Sequence edits in an antibody Fv directed at acylphosphatase

The target is acylphosphatase from Betaproteobacteria: MNSVLEARRLVISGQVQGVSFRAAMVTEARRHGARGWVRNLTGGQVEAVIGGSGETVALMIAWARRGPPAALVTQVLVEEAQPEALTDYEHFIQIASL

The starting Fv, numbered sequentially along each chain (H: heavy, L: light, target residues unprefixed), is: VH: QVQLKQSDAELVKPGASVKISCKASGYSLTYSEAHWVKQKPEQGLDWIGYIDTEFGETKYNEKFKDKVTLTADKSSSTASMHLNSLTSEDSAVYFCKRQDPFFRYWGQGTTLTVSS VL: DILMTQSHKFMSTSVGDRVSITCKASQDINKELAWYQQKPGRSPKVLIYSASSRYTGVPDRFTGSGSGTDFTLTISNVQSEDLTDYFCQQTGSSPRTFGVGTKLELK

Computed backbone of the complex, before any changes:
């Protein structure tokens, strides 16, 4: 069976900006082969879209609930996302913040 | 805006090596995958492989693995493809394609002619 | 390797017509399929990604459809500038593989 590309959008709340969250998420995504992107939002949250196998996406969500050592994650909202924006692209990057 | 500039056309002898470069320019620093594609006249496109220009990870099409070496220099935003032991079968137009989650850019192509 | 088959090397049409170009994958690739346009002497230009999503700036007369193994690029109201080459590419597996292309010609 061909692998199924899954995608989820995360909105991560807490003390999550200014704590190297985005850089750490890029590193973790590379470790698991996740695709997608991460950015800061004006309201103080971190937003990400994560793509990959169901296992990869689950591992990244679990990591996001913990965050890097300096972060205090209070909530991770998880929504379905459309995987088409992530086809033909295999990397996870930090993009411009809002 | 991002522009891709590939090195000029090459005319080389069999047995030589060549390096084709693909430089991105623009004011925005962006991650990119640099893919390489071979196109011979009246034939389709062959995917050669890619390099992650941030971290240098590579993936090769097995049919090119012994022919091609991909490199990248992040500081100059340049990806390069080294072809070794050239034969007439290597004569083609070679394209680089740089991409991130949102954008796909193709270089103008580099024509390689291997002639005795 | 996943073989991508475009069964028609050439297709004839007229300006204003509707034409459909097909592409078949040798195994299930879900929606990991792109369509490219290439004019003579130029580099390829992406039209469709993820089987059905139009790339930024692509006219809405270009429509992609399909999933699994059977894919279609439909051009409605064909324009003279559309009379050129079209390639499909699977984007889900390494190595990436392309169809051999379909040339759209004036009838």
């Amino acid at each position: 069976m061909n692998s199924v590309l899954e995608a989820r959008r995360l909105v991560i709340s807490g003390q999550v900006q200014g704590v190297s969250f985005r850089a750490a998420m890029v590193t973790e995504a590379r470790r698991h082969g996740a695709r997608g992107w991460v950015r800061n939002l004006t309201g103080g949250q971190v937003e990400a879209v994560i793509g990959g196998s169901g296992e990869t996406v689950a591992l990244m969500i679990a990591w996001a609930r913990r965050g890097p050592p300096a972060a205090l994650v209070t909530q991770v909202l998880v929504e379905e996302a459309q995987p088409e924006a992530l086809t033909d692209y295999e990397h996870f990057i930090q993009i411009a913040s809002l | 805006q991002v522009q891709l500039k590939q090195s000029d056309a090459e005319l080389v002898k069999p047995g030589a090596s060549v390096k084709i470069s693909c430089k991105a320019s623009g004011y925005s620093l962006t991650y990119s995958e640099a893919h390489w594609v071979k196109q011979k006249p009246e034939q389709g496109l062959d995917w050669i492989g890619y390099i992650d220009t941030e971290f240098g990870e590579t993936k090769y099409n097995e049919k090119f693995k012994d022919k091609v070496t991909l490199t990248a220099d992040k500081s100059s935003s340049t990806a390069s493809m080294h072809l070794n032991s050239l034969t007439s079968e290597d004569s083609a137009v070679y394209f680089c394609k740089r991409q991130d989650p949102f954008f796909r850019y193709w270089g103008q192509g580099t024509t390689l002619t291997v002639s005795s | 390797d996943i073989l991508m088959t475009q069964s028609h090397k050439f297709m004839s049409t007229s300006v204003g017509d509707r034409v459909s170009i097909t592409c078949k994958a040798s195994q299930d690739i879900n929606k990991e399929l792109a369509w490219y346009q290439q004019k003579p002497g130029r580099s390829p230009k992406v039209l469709i990604y993820s089987a059905s999503s139009r790339y930024t700036g692509v006219p809405d007369r270009f429509t992609g459809s399909g999933s699994g193994t059977d894919f279609t690029l439909t051009i409605s109201n064909v324009q003279s500038e559309d009379l050129t080459d079209y390639f499909c590419q699977q984007t889900g597996s390494s190595p990436r593989t392309f169809g051999v292309g379909t040339k759209l010609e004036l009838k």

All structures and outcomes here are computed, and no experiment supports the judgments about binding.

The first trial, H:Q99Y, replaces a glutamine in CDR-H3 with a larger, aromatic side chain. The starting design, which serves as the reference, has no reliable placement on the target, so no partner can be assigned to H:Gln99. The variant underperforms in silico and is dropped. Its placement is also uncertain, leaving the loss without a structural explanation.

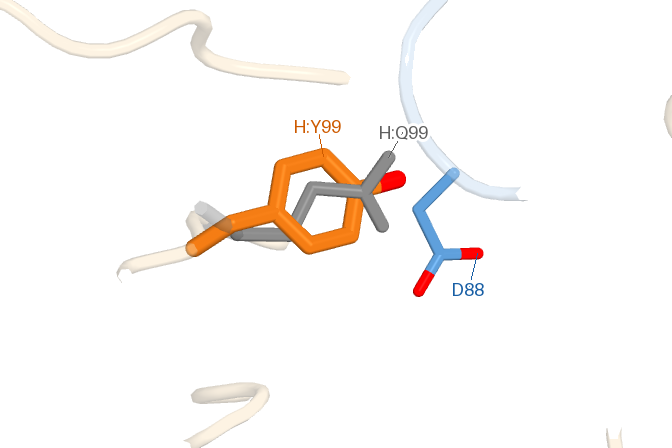
H:Q99Y near target Asp88, with the old binder superimposed on the new pose, the old side chain in gray, the new one in orange and target residues in blue. Here and below, any dashes link polar atoms that lie close in one sampled model; the discussion ignores those that don't recur across predictions.

L:T91E puts a negative charge in CDR-L3, in place of a small polar threonine whose contacts are likewise unknown. The result is a predicted loss. No dependable binding mode emerges to show why, and L:Thr91 stays.

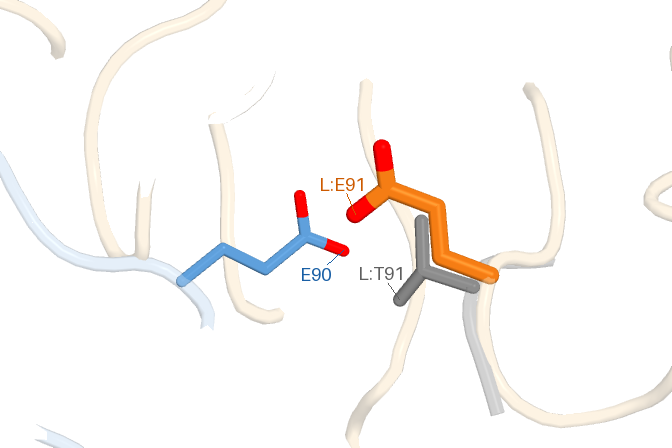
L:T91E near target Glu90, with the old binder overlaid on the new pose.

H:P101S exchanges a CDR-H3 proline, also without defined partners, for serine. This variant is predicted to bind worse, and its position remains unresolved. Proline restricts the backbone, so serine may loosen the loop, though no contacts are available to support that idea.

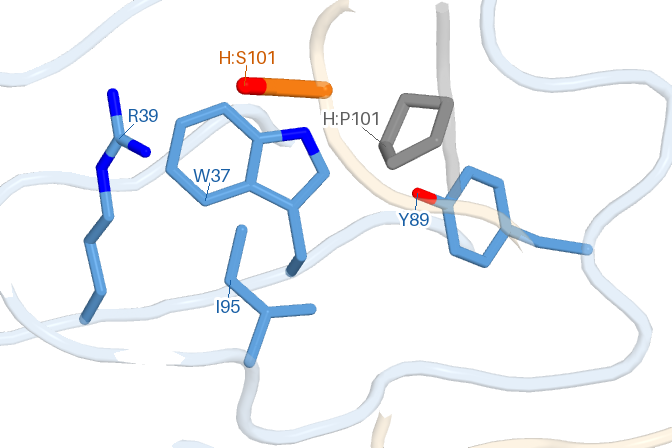
H:P101S with target Trp37, Arg39, Tyr89 and Ile95, the old binder superimposed on the new pose.

In CDR-H1, H:E33Y trades an acidic side chain of unknown role for an aromatic one. The design is inferior by the score. Tyrosine is common in antibody binding sites, but here it yields no trustworthy complex, and the glutamate is kept.

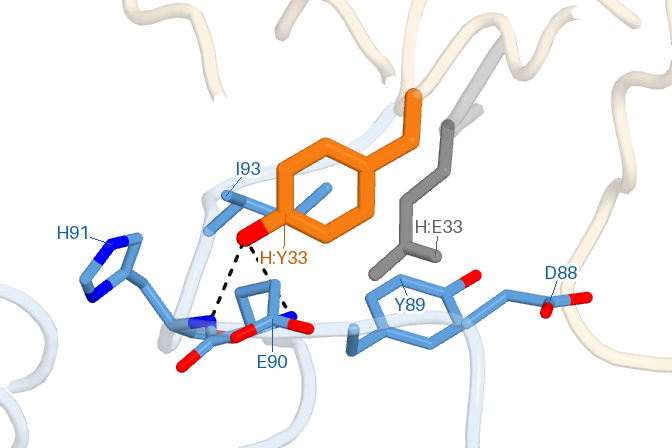
H:E33Y beside target Asp88 to His91 and Ile93, with the old binder aligned to the new pose.

H:R104E reverses the charge of a CDR-H3 arginine that cannot yet be paired with any target residue. A predicted loss follows. With neither design reliably placed, the cause cannot be traced to a particular interaction, and the starting design remains the reference.

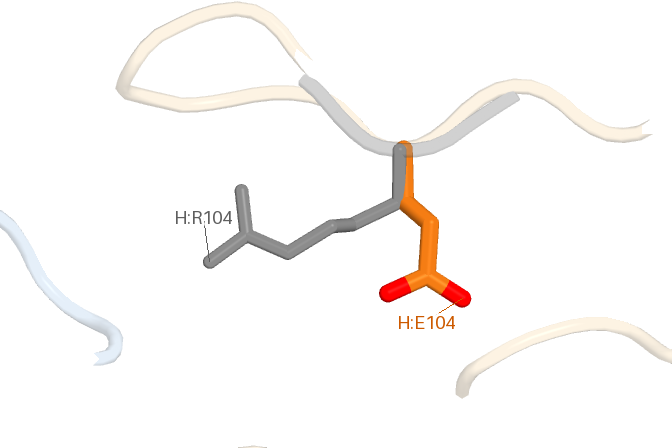
H:R104E, with the old binder overlaid on the new pose and no target residue near enough to draw.

L:S50G removes the side chain from a CDR-L2 serine, again with no established contacts. The variant outperforms the reference in silico and takes its place. The Fv now has a credible position on the target, in which the backbone of L:Gly50 forms a hydrogen bond with Thr87. A likely reading is that glycine lets the loop approach the target more closely or adopt a backbone shape that serine disfavors.

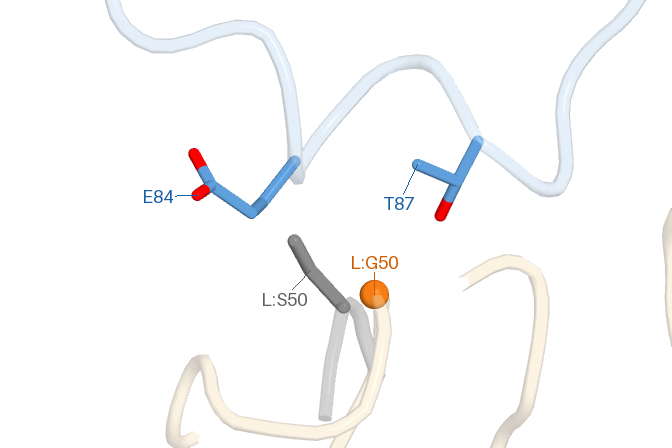
L:S50G with target Glu84 and Thr87.

H:F55L substitutes an aliphatic side chain for a CDR-H2 phenylalanine that rests against Val26 and Arg30 on a target helix. Predicted binding is about the same, and the edit is not adopted. The leucine still touches Arg30 but no longer Val26, and elsewhere H:Pro101 loses contact with Leu86. A smaller hydrophobic residue is apparently tolerated here, although the contacts do not show why these losses cost so little.

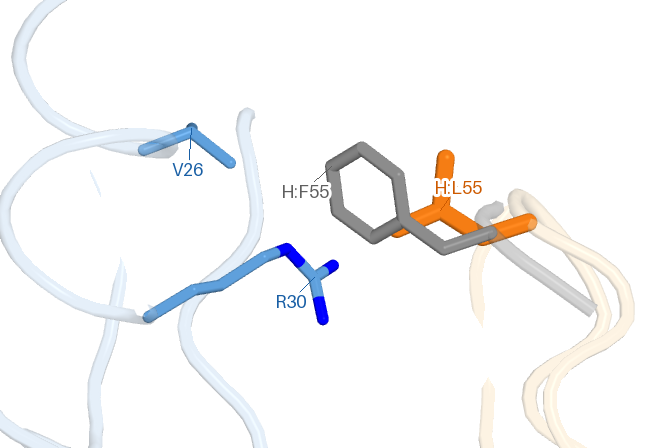
H:F55L with target Val26 and Arg30.

H:Q99H alters a glutamine that, in the present reference, hydrogen-bonds to the backbone of Asp88. The histidine variant is inferior by the score, and its placement becomes uncertain. Glutamine carries an amide on a flexible arm, which a rigid ring may be unable to mimic. That inference also fits the earlier tyrosine result, though that came from a less well defined complex.

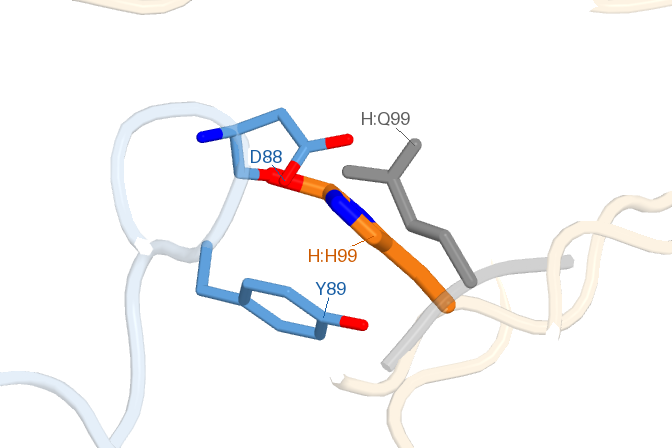
H:Q99H with target Asp88 and Tyr89.

H:F102I places a branched aliphatic residue in CDR-H3, where phenylalanine lies against Trp37 and Ile95 of the target. The edit brings a predicted loss and is discarded. No reliable binding mode survives. Isoleucine is hydrophobic too, so the reach and flat face of the ring probably matter for covering these strand and loop residues.

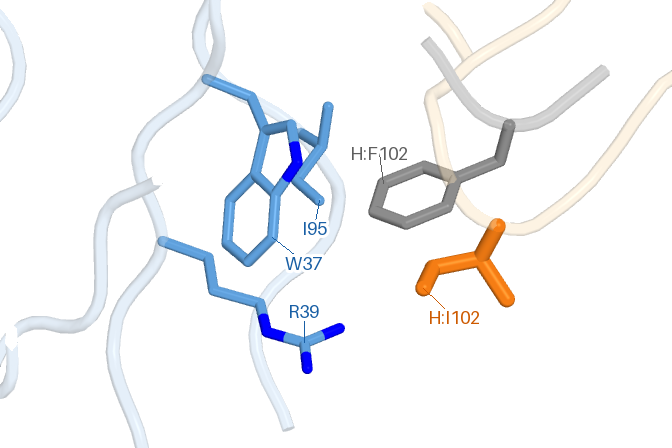
H:F102I with target Trp37, Arg39 and Ile95.

At the base of CDR-H3, H:K97D reverses the charge of a lysine that only grazes Asp88. The variant is predicted to bind far worse, and it can no longer be placed with confidence. Charge acts over a distance, so an aspartate could repel Asp88 even where direct contact is slight. The edit might also disturb the footing of the loop. Either way, a marginal contact does not mean a position is free to change.

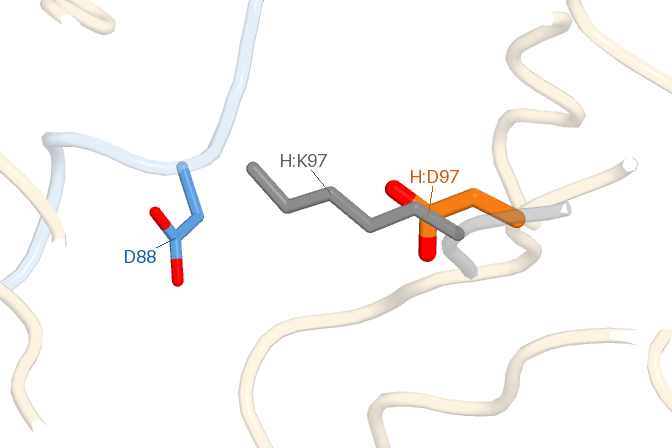
H:K97D with target Asp88.

H:E57L removes the charge from a CDR-H2 glutamate that forms a salt bridge with Arg30. The score is essentially unmoved, so the reference stands. Leucine now leans against the same arginine. Nonpolar contact with the long arginine side chain may make up for the ion pair, which could be worth little if it is exposed to water.

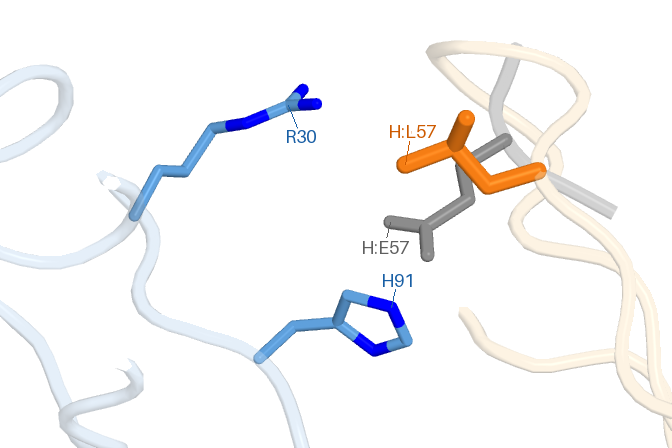
H:E57L with target Arg30 and His91.

L:G50D adds a short acidic side chain at the glycine whose backbone bonds to Thr87. The outcome is a large predicted loss, and the complex loses its defined arrangement. Repulsion from nearby Glu84 could contribute, but neutral serine was also inferior to glycine, which suggests that simply having a side chain is part of the problem.

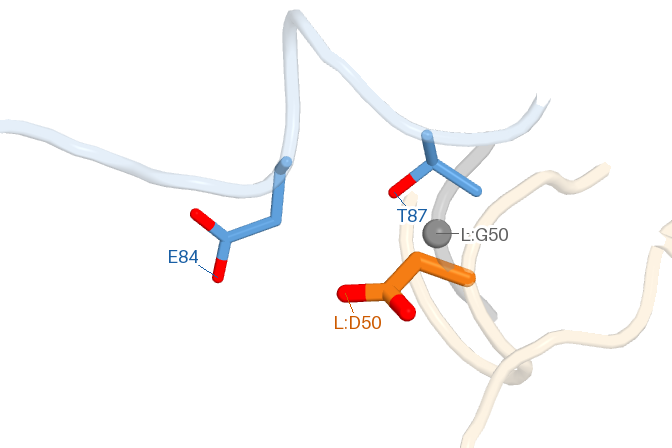
L:G50D with target Glu84 and Thr87.

L:G50L puts a bulky, uncharged residue at the same point of contact with Thr87. It underperforms by a wide margin in silico, with no dependable placement, and L:Gly50 is retained. Polar, acidic and hydrophobic residues have now all fared worse than glycine. Lack of room, or a need for glycine's backbone freedom, would account for all of them.

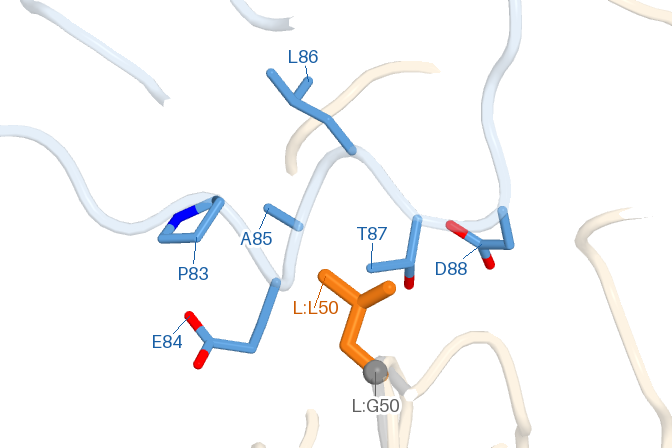
L:G50L with target Pro83 to Asp88, the variant superimposed on the earlier design's pose.

H:F55W enlarges the aromatic ring that sits against Val26 and Arg30. The predicted gain is large, and this variant becomes the reference. Tryptophan keeps both partners, while nearby H:Glu57 acquires a hydrogen bond to His91. The broader indole probably covers the valine and the arginine side chain more fully, and may shift CDR-H2 enough to allow the new bond. Since leucine and phenylalanine performed alike, the benefit seems particular to tryptophan and does not rise steadily with size.

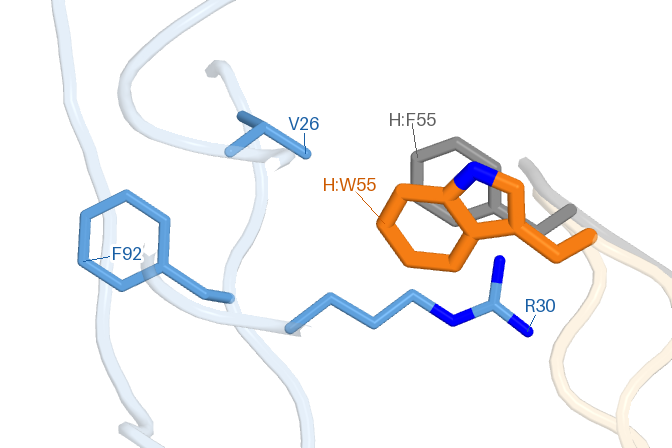
H:F55W with target Val26, Arg30 and Phe92.

In CDR-L1, L:E32Y replaces a glutamate that forms a salt bridge with Arg35 and touches Thr87. The new design is superior by the score and is carried forward as the reference. The salt bridge is gone, but tyrosine keeps the Thr87 contact, lies against Asn2 and Leu5, and hydrogen-bonds to the backbone of Ser3. L:Asn30 also comes to rest on Val4. Engaging the N-terminal segment of the target, with a residue that offers both a ring and a hydroxyl, appears to outweigh the lost ion pair.

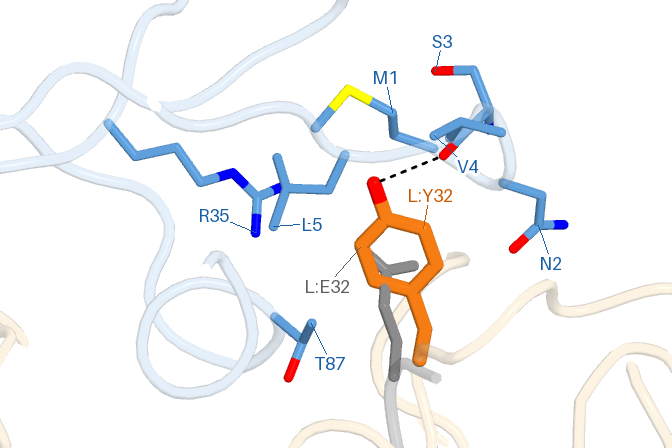
L:E32Y with target Met1 to Leu5, Arg35 and Thr87.

H:R104K keeps the positive charge of an arginine that now pairs with Asp88 and hydrogen-bonds to the backbone of Ala85. The lysine variant is predicted to bind worse and is set aside. It preserves the salt bridge but loses the backbone bond, and the contact between L:Asn30 and Val4 disappears too. Charge alone seems insufficient. Arginine's branched guanidinium group can serve both partners at once, which neither lysine nor the glutamate tried earlier would be expected to do.

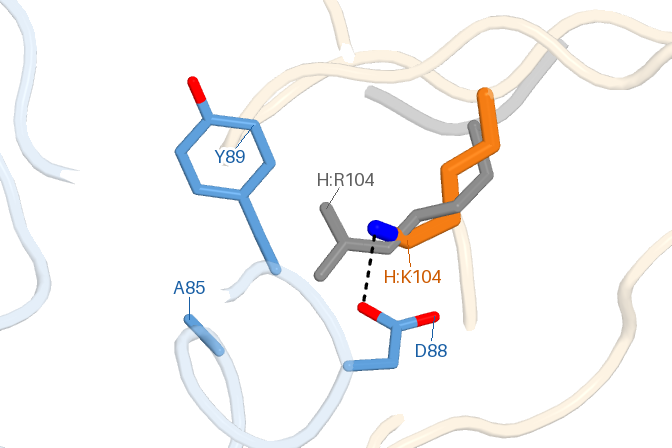
H:R104K with target Ala85, Asp88 and Tyr89.

The best design overall combines L:S50G, H:F55W and L:E32Y. It is predicted to bind far better than the start, and its interface is modelled with confidence.

Its sequence is: VH: QVQLKQSDAELVKPGASVKISCKASGYSLTYSEAHWVKQKPEQGLDWIGYIDTEWGETKYNEKFKDKVTLTADKSSSTASMHLNSLTSEDSAVYFCKRQDPFFRYWGQGTTLTVSS VL: DILMTQSHKFMSTSVGDRVSITCKASQDINKYLAWYQQKPGRSPKVLIYGASSRYTGVPDRFTGSGSGTDFTLTISNVQSEDLTDYFCQQTGSSPRTFGVGTKLELK

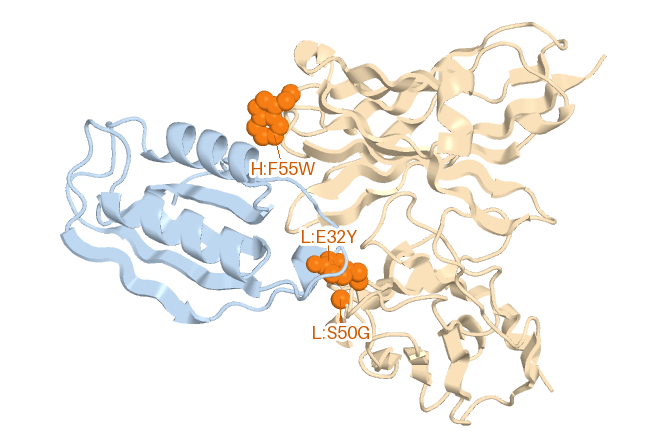
The whole final complex, with the target in pale blue, the binder in pale orange and side chains that differ from the start as orange spheres.

The predictions favor a binder that meets the acidic stretch from Glu84 to Glu90 with positive charges and hydrogen bonds to the target backbone. In the final model, Asp88 forms salt bridges with H:Lys97 and H:Arg104, while its backbone bonds to H:Gln99 and L:Arg96. Glu90 pairs with H:Lys59 and L:Arg96 and hydrogen-bonds to H:Tyr50, although these residues were never varied. L:Thr91 bonds to the backbone of Thr87, and H:Glu33 to the backbone of Glu90 and His91. Where CDR-L2 meets Thr87, glycine is preferred at L:50.

Around this polar center, the models favor rings: tryptophan at H:55 against Val26, Arg30 and Ile93, phenylalanine at H:102 against Trp37 and Ile95, proline at H:101 against Trp37, Tyr89 and Ile93, and tyrosine at L:32 along the N-terminal segment. The salt bridges to Arg30 and Arg35 appear dispensable when other contacts replace them.

The predictions argue against side chains at L:50, new acidic residues at H:97, H:104 or L:91 near the target's own acids, and rings in place of H:Gln99 or H:Glu33. They also disfavor seemingly conservative swaps that give up a useful shape, such as isoleucine for H:Phe102 or lysine for H:Arg104.